# Substitutions in a nanobody directed at a DUF1330 protein

The target was a DUF1330 domain-containing protein from *Halioxenophilus aromaticivorans*. Its binding site spanned helix, strand and loop, with charged side chains lying beside a hydrophobic patch.

Target sequence: MLHDLQKTQEMNNMTAYIIFTRENSIQDEKAMDQYSTMTRQAPKDPNLKPLVIYGDVRSLEGSTPDGVIILQFPDREKAESWYFSEDYQKAIPWRKKAADYRAFIVDGLG

Starting nanobody sequence: DVQLQESGGGLVQAGGSLRLSCAASGSIFGLYEVGWWRQAPGKEREFVARIRNIKSTKLADSVKGRFTISIDSAENTLALQMNRLKPEDTAVYYCFAYNYDDYWGQGTQVTVSS

The predicted pose of the binder on its target:
């Protein structure tokens, strides 16, 4: 019981990252504009720290993604809270219509 | 934290031209979106033009064919070339940038006399 709470807290203290890769060119510019509008109008999440927002990509191996976003959060729970928030979930269909993305959470070293 | 400073506003006769510039405290290439908005007296601030990912441009329908937006990488500035100006273009023009947070300049007055 206390051991389980301790492990949960230790996992929640691991820095977490949400990484988006846009795999191909934007297919629908109007949908991308709608997605951008919705995410910008949503309340800012105080736990979200943007590290990369479509920075210039230099490919070293394999295919080059069209764009990369990296968002840092204090822990995985907070990363999931943002991704599954009502405001972000409403925006996702527009993002998917706009372009092909992969999105995943990865734990950092702390 | 990004600071934006506009310049190039002023008084011009209808049909004339002005070029606005916006200097950024950090690299413009580190900003996802840069652009221009304007606000006429008694009206809400309205979109004029923007560049996303340093390559994707959009202009408001009311200024298409008359205004051009560009980035000067050597000077690290955003520019708005305004041609064939009309009295309806009279407004305070604001430089705008977005990189998850919104950043606004202080604005520069453009007045087009009839």
């Amino acid at each position: 019981m206390l051991h389980d709470l301790q492990k949960t807290q230790e996992m929640n203290n691991m820095t977490a990252y949400i990484i988006f890769t846009r795999e191909n060119s934007i297919q629908d510019e109007k949908a991308m504009d709608q997605y951008s509008t919705m995410t910008r109008q949503a309340p800012k999440d105080p736990n979200l720290k943007p590290l990369v927002i479509y920075g210039d990509v230099r490919s070293l191996e394999g295919s080059t993604p069209d764009g990369v976003i990296i968002l840092q959060f204090p822990d995985r729970e907070k990363a999931e809270s943002w991704y599954f928030s009502e405001d972000y979930q409403k925006a996702i269909p527009w993002r998917k219509k706009a372009a092909d993305y992969r999105a995943f959470i990865v734990d950092g070293l702390g | 934290d990004v600071q934006l400073q506009e310049s190039g506003g002023g008084l011009v006769q209808a049909g004339g031209s002005l070029r606005l510039s916006c200097a950024a405290s950090g690299s413009i290439f580190g900003l996802y979106e840069v652009g221009w908005w304007r606000q006429a007296p008694g009206k809400e601030r309205e979109f004029v033009a923007r560049i996303r990912n340093i390559k994707s441009t959009k202009l408001a329908d009311s200024v298409k064919g008359r205004f051009t937006i560009s980035i000067d990488s050597a000077e690290n500035t955003l520019a708005l070339q305004m041609n064939r100006l009309k009295p309806e273009d009279t407004a305070v023009y604001y430089c705008f940038a977005y990189n998850y947070d919104d950043y606004w300049g202080q604005g520069t007055q453009v007045t087009v006399s009839s």

Residues are numbered sequentially along each chain, without an antibody numbering scheme. Every structure and every effect on binding described here was predicted by computation, not measured.

In the starting model, the nanobody's second complementarity-determining region (CDR2) used R50, R52 and K58 to form salt bridges with target D33, although R52 also lay near the like charge of target R40. That arginine paired with E33 of CDR1 and rested against Y98 of CDR3. Binder Y32 covered target I53 and Y54. Binder Y100 lay against target K44, L48 and P50, making a backbone hydrogen bond to K44 and a hydrogen bond to the backbone of target D45.

## Variant 1: D101→G

The CDR3 substitution D101→G was predicted to destabilize the complex. The aspartate had only grazed target K44, yet with glycine the nanobody could not be placed reliably. So slight a contact hardly explains the result, although glycine may have loosened the loop. The starting sequence remained the working design.

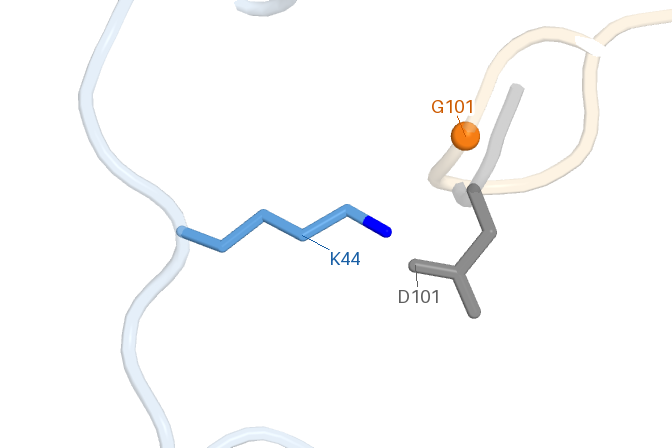
D101→G near target K44, with the old side chain in gray, the new residue in orange and target residues in blue. Here and below, any dashes link polar atoms that lie close in one sampled model; the text follows the consensus of the predictions, so the two can differ.

## Variant 2: Y32→E, Y98→V and D102→Q

Together, Y32→E in CDR1 and Y98→V and D102→Q in CDR3 were computed to be unfavorable. Y32 had covered target I53 and Y54, Y98 had leaned on target R40, and D102 had no regular partner. The variant's binding geometry was uncertain. Loss of aromatic surface is a plausible cause, but no substitution was isolated, and none was kept.

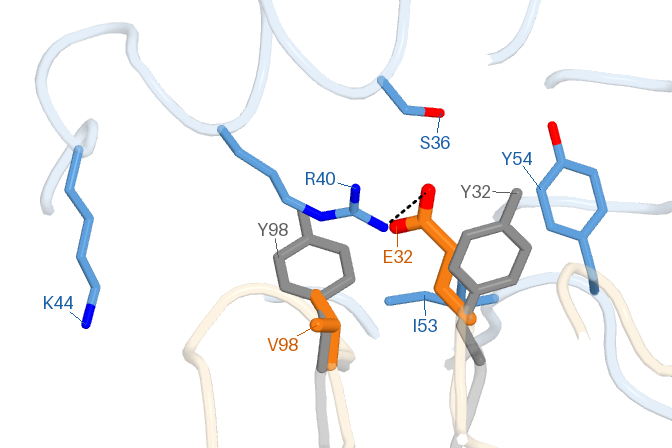
Y32→E and Y98→V, with target S36, R40, K44, I53 and Y54.

## Variant 3: N53→E

N53→E in CDR2 produced a large predicted gain. The asparagine had only brushed target R22 and Y54, whereas glutamate formed a salt bridge with R22 and settled against Y54. Glutamate is longer by a methylene group and negatively charged, so it probably supplied both the reach and the charge to engage this strand arginine. The variant became the working design.

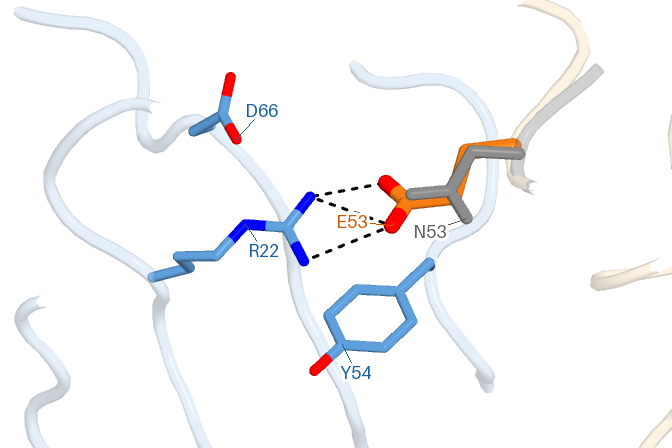
N53→E, with target R22, Y54 and D66.

## Variant 4: D101→G

When D101→G was made in the new background, predicted affinity fell. Here the aspartate formed a salt bridge with target K44, which glycine scarcely reached. Losing the ion pair probably contributed, although the earlier loss without it suggests a role in loop shape as well. D101 was retained.

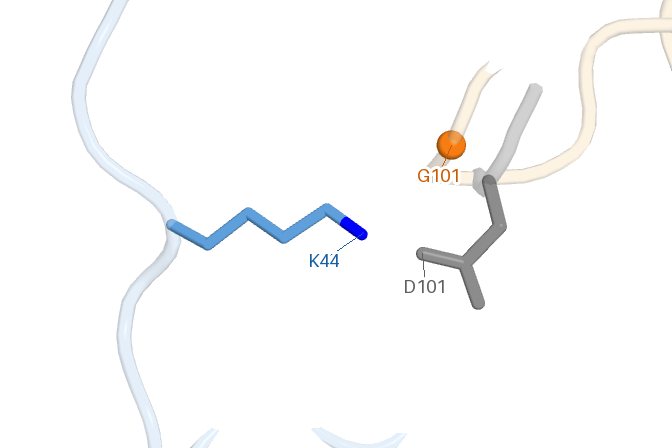
D101→G beside target K44.

## Variant 5: G30→R, Y100→W and D102→E

Combining G30→R in CDR1 with Y100→W and D102→E in CDR3 was predicted to stabilize the complex. Positions 30 and 102 made no lasting target contact before or after. At position 100, tryptophan gave up the packing and backbone hydrogen bond with target K44, kept L48 and P50, and extended to I53 and L71. The larger ring may suit this hydrophobic patch, but its contribution was not separated from the others. All three substitutions were carried forward.

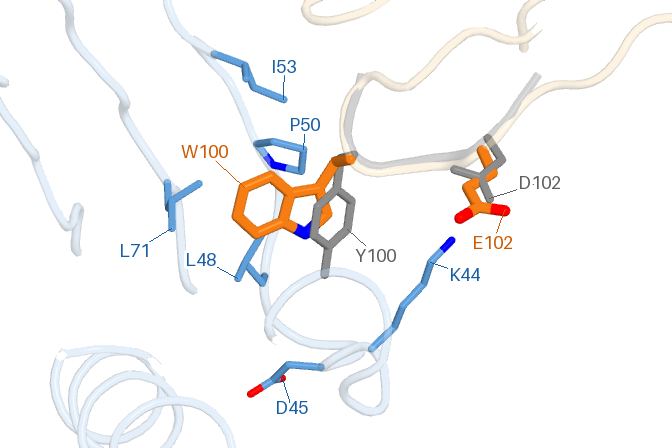
Y100→W and D102→E, with target K44, D45, L48, P50, I53 and L71.

## Variant 6: Y103→D

Y103→D in CDR3 left predicted affinity essentially unchanged. Neither residue engaged the target consistently, which may explain why so different a side chain was tolerated. The working design kept Y103.

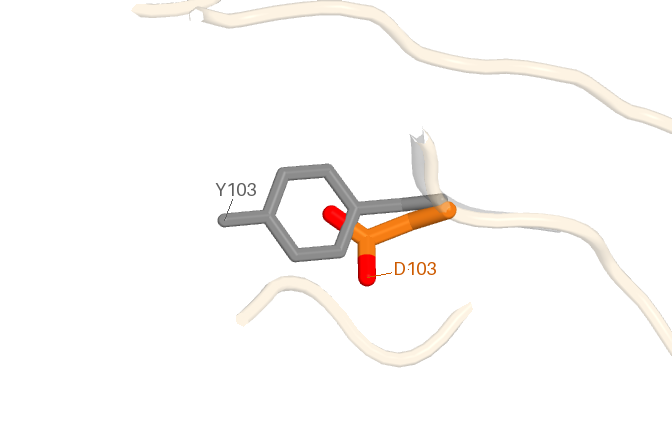
Y103→D, with no target residue near enough to be drawn.

## Variant 7: Y32→F and E53→R

The pair Y32→F and E53→R was computed to be strongly unfavorable. Phenylalanine preserved the tyrosine's contacts with target I53 and Y54. Arginine at binder position 53, however, lost the salt bridge to target R22 and only skimmed Y54. Charge reversal is the likelier cause, though a cost from removing the tyrosine hydroxyl cannot be excluded. Both substitutions were discarded.

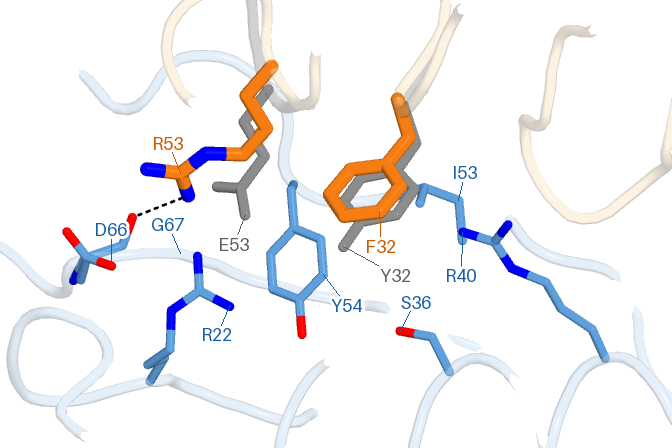
Y32→F and E53→R, with target residues including R22, I53 and Y54.

## Variant 8: Y32→I

With Y32→I alone, predicted affinity fell sharply. Isoleucine still touched target I53 but no longer reached Y54. CDR2 contacts also shifted: binder R52 left the vicinity of target R40, paired with target E29 and lay against M32, while binder S56 hydrogen-bonded to E29. These new contacts evidently did not compensate, suggesting that a broad ring fits the target loop better than a branched aliphatic group. Y32 stayed.

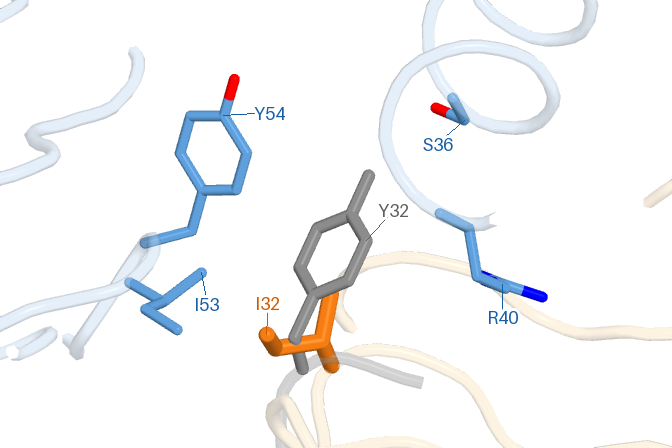
Y32→I, with target S36, R40, I53 and Y54.

## Variant 9: E33→L, R52→S and Y98→F

E33→L, R52→S and Y98→F, one in each CDR, gave a large predicted loss. The model settled on no dependable arrangement, so the new contacts are unknown. Leucine and serine could not reproduce the salt bridges from binder E33 to target R40 and from binder R52 to target D33. That probably mattered more than removing the hydroxyl from Y98, beside R40. The working design was unchanged.

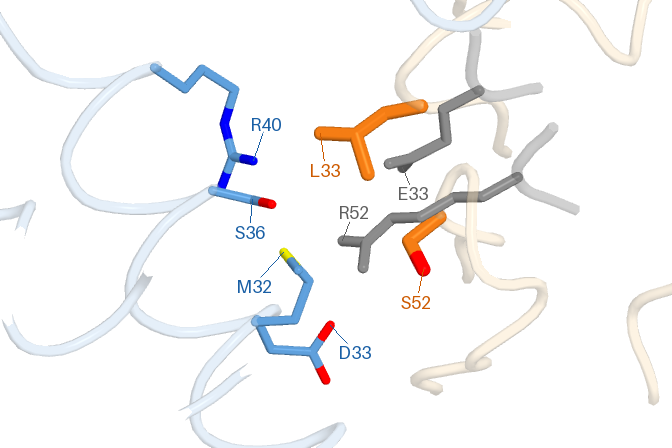
E33→L and R52→S, with target M32, D33, S36 and R40.

## Variant 10: K55→S

K55→S in CDR2 was computed to be about neutral. In this background neither lysine nor serine held a persistent contact with the target, so there was apparently little to lose. K55 was retained.

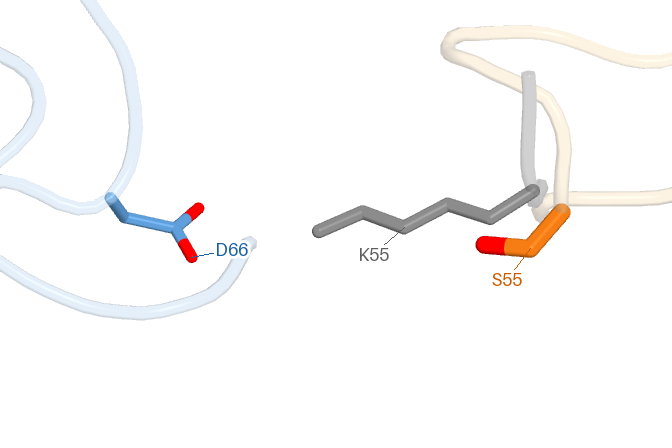
K55→S near target D66.

## Variant 11: Y98→N

Y98→N was predicted to destabilize the complex. Asparagine still lay against target R40, but that arginine exchanged its salt bridge with binder E33 for packing and a salt bridge with binder E102. Binder W100 also gained contact with target W82. The tyrosine ring may help hold R40 in position for E33, and it remained in the working design.

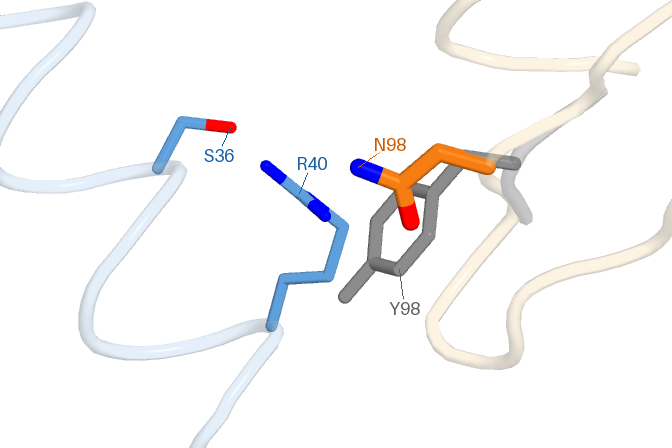
Y98→N, with target S36 and R40.

## Variant 12: L31→F, E53→N and W100→Y

Introducing L31→F in CDR1 with the reversions E53→N and W100→Y lowered predicted affinity greatly. Position 31 had no stable target partner in either form. Binder N53 still touched target Y54 but lacked the salt bridge to R22. Y100 kept target L48 and P50, trading I53 and L71 for K44 and a hydrogen bond to the D45 backbone. Given the isolated effect in variant 3, the missing glutamate was the likeliest cause. The variant was set aside.

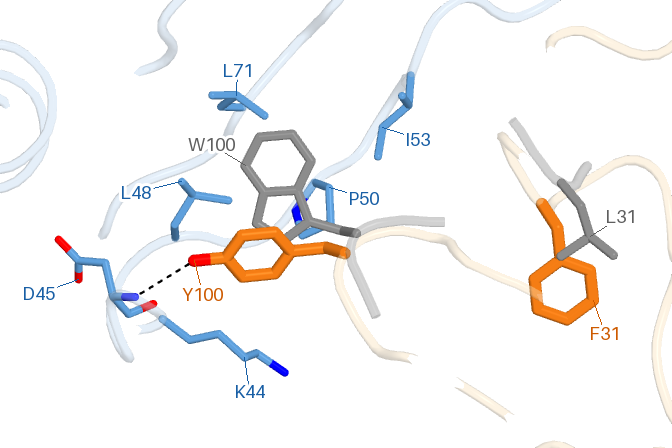
L31→F and W100→Y, with target K44, D45, L48, P50, I53 and L71.

## Variant 13: Y98→W and W100→I

The CDR3 substitutions Y98→W and W100→I were computed to be highly unfavorable. Tryptophan at 98 maintained contact with target R40, but isoleucine at 100 reached only target P50, leaving L48, I53 and L71. Reduced coverage of the patch could explain the loss, although the extra bulk at 98 may have contributed. Neither was adopted.

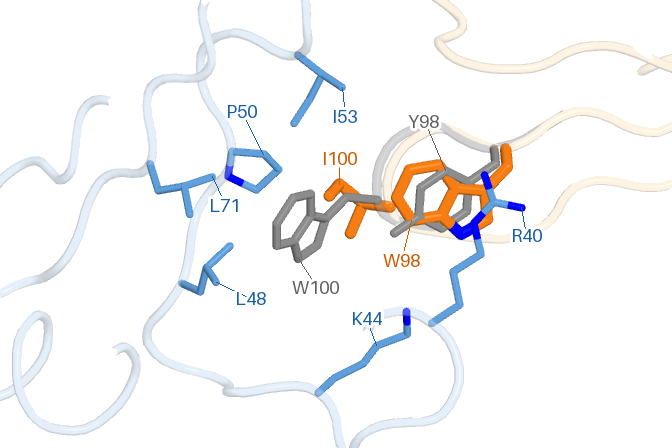
Y98→W and W100→I, with target R40, K44, L48, P50, I53 and L71.

## Variant 14: I54→R and W100→Y

With I54→R in CDR2 and W100→Y in CDR3, predicted affinity rose. Binder I54 had made no sustained contact, whereas arginine hydrogen-bonded to the backbone of target Y54 and lay along target D56. Its long, positive side chain plausibly suits a loop offering backbone carbonyls and an acidic residue. Y100 relinquished target I53 and L71, kept L48 and P50, and recovered its packing and backbone hydrogen bond with K44. Neither substitution was tested alone, and both entered the working design.

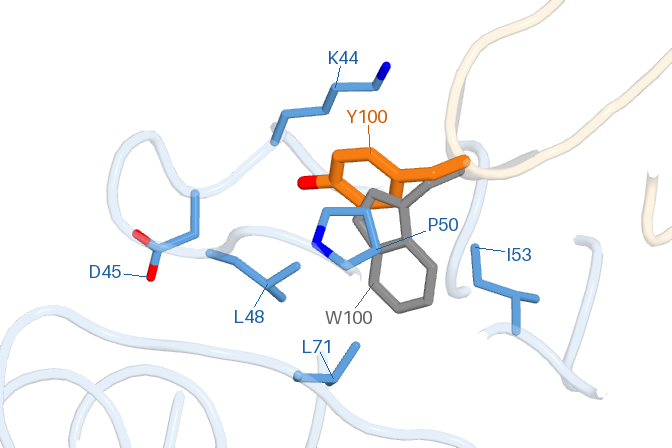
W100→Y, with target K44, D45, L48, P50, I53 and L71.

## Variant 15: Y100→A

Y100→A gave a predicted loss. Alanine retained contact with target P50 but lost L48 and K44, including the backbone hydrogen bond. A methyl group appears too small to span the patch, so Y100 was kept.

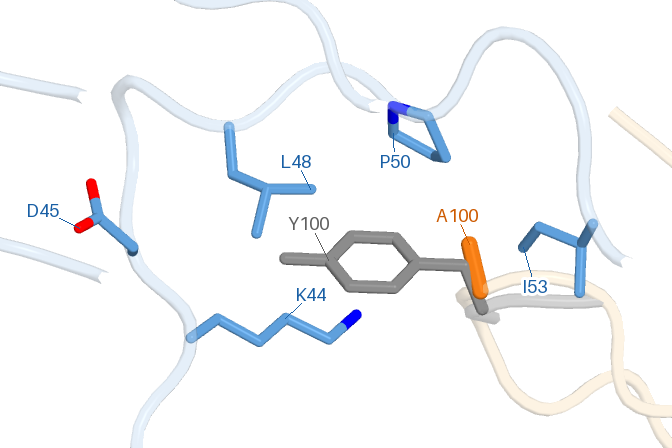
Y100→A, with target K44, D45, L48, P50 and I53.

## Variant 16: E33→Q and R52→E

E33→Q with R52→E was predicted to destabilize the complex severely. Neutral glutamine reduced the salt bridge with target R40 to a glancing contact, and glutamate at 52 replaced the ion pair with target D33 by a close approach of negative charges. Binder Y32 gained a hydrogen bond to target S36, apparently too little to offset the poorer charge match along the helix. Both substitutions were rejected.

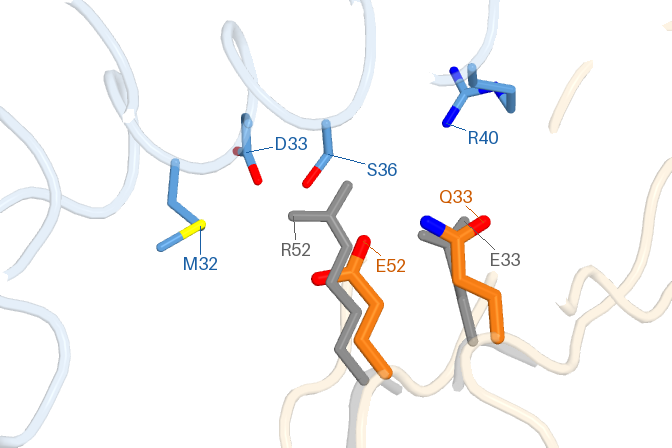
E33→Q and R52→E, with target M32, D33, S36 and R40.

## Variant 17: E33→W, Y98→D and N99→A

E33→W, Y98→D and N99→A together caused a steep fall in predicted affinity. E33 had paired with target R40, Y98 had rested against it, and N99 of CDR3 had lightly touched target I53. No reliable bound structure emerged for the variant. Replacing both partners of R40 offers a reasonable but unconfirmed explanation. The working design stood.

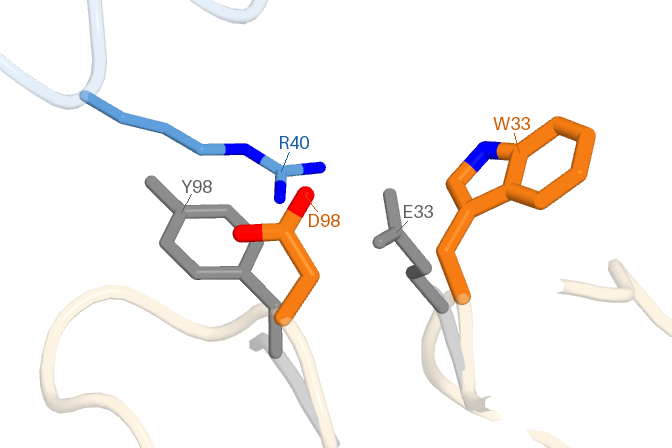
E33→W and Y98→D near target R40, with the variant superimposed on the working design's pose.

## The final design and what the target favors

The best design overall was variant 14, which carried G30→R, N53→E, I54→R and D102→E relative to the start. Its predicted gain over the starting nanobody was large, and its interface was modelled with confidence.

Final nanobody sequence: DVQLQESGGGLVQAGGSLRLSCAASGSIFRLYEVGWWRQAPGKEREFVARIRERKSTKLADSVKGRFTISIDSAENTLALQMNRLKPEDTAVYYCFAYNYDEYWGQGTQVTVSS

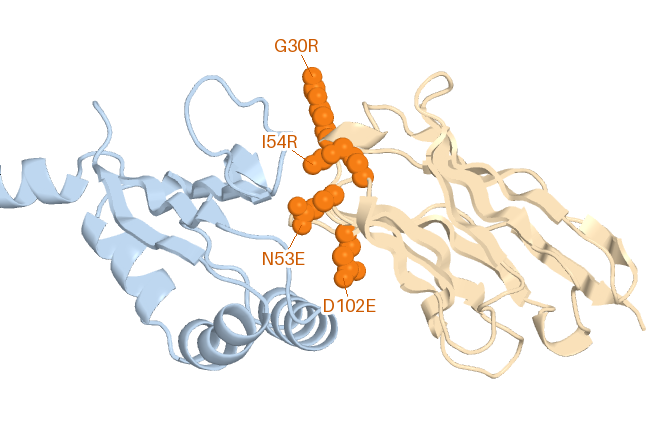
The whole final complex, with the target in pale blue, the binder in pale orange and side chains that differ from the start as orange spheres.

The predictions favored a binder that matches the target's charges locally. The clearest case was glutamate at binder position 53, facing target R22. Acidic residues were also preferred at binder positions 33 and 101, opposite target R40 and K44. Target D33 was met by the basic R50, R52 and K58, of which only R52 was varied, always with other substitutions. Arginine at binder position 54 extended the interface to target Y54 and D56 as part of a favorable pair. Binder K55 paired with target D66 in the final model, but the value of that contact was untested, as were the separate effects of binder R30 and E102.

Among these charges, the predictions favored aromatic rings on the binder: Y32 against target I53 and Y54, Y98 against target R40, and tyrosine or tryptophan at 100 over target L48 and P50. They argued against replacing those rings with smaller, nonaromatic side chains, placing glycine at 101, or neutralizing or reversing the charges at binder positions 33, 52 and 53.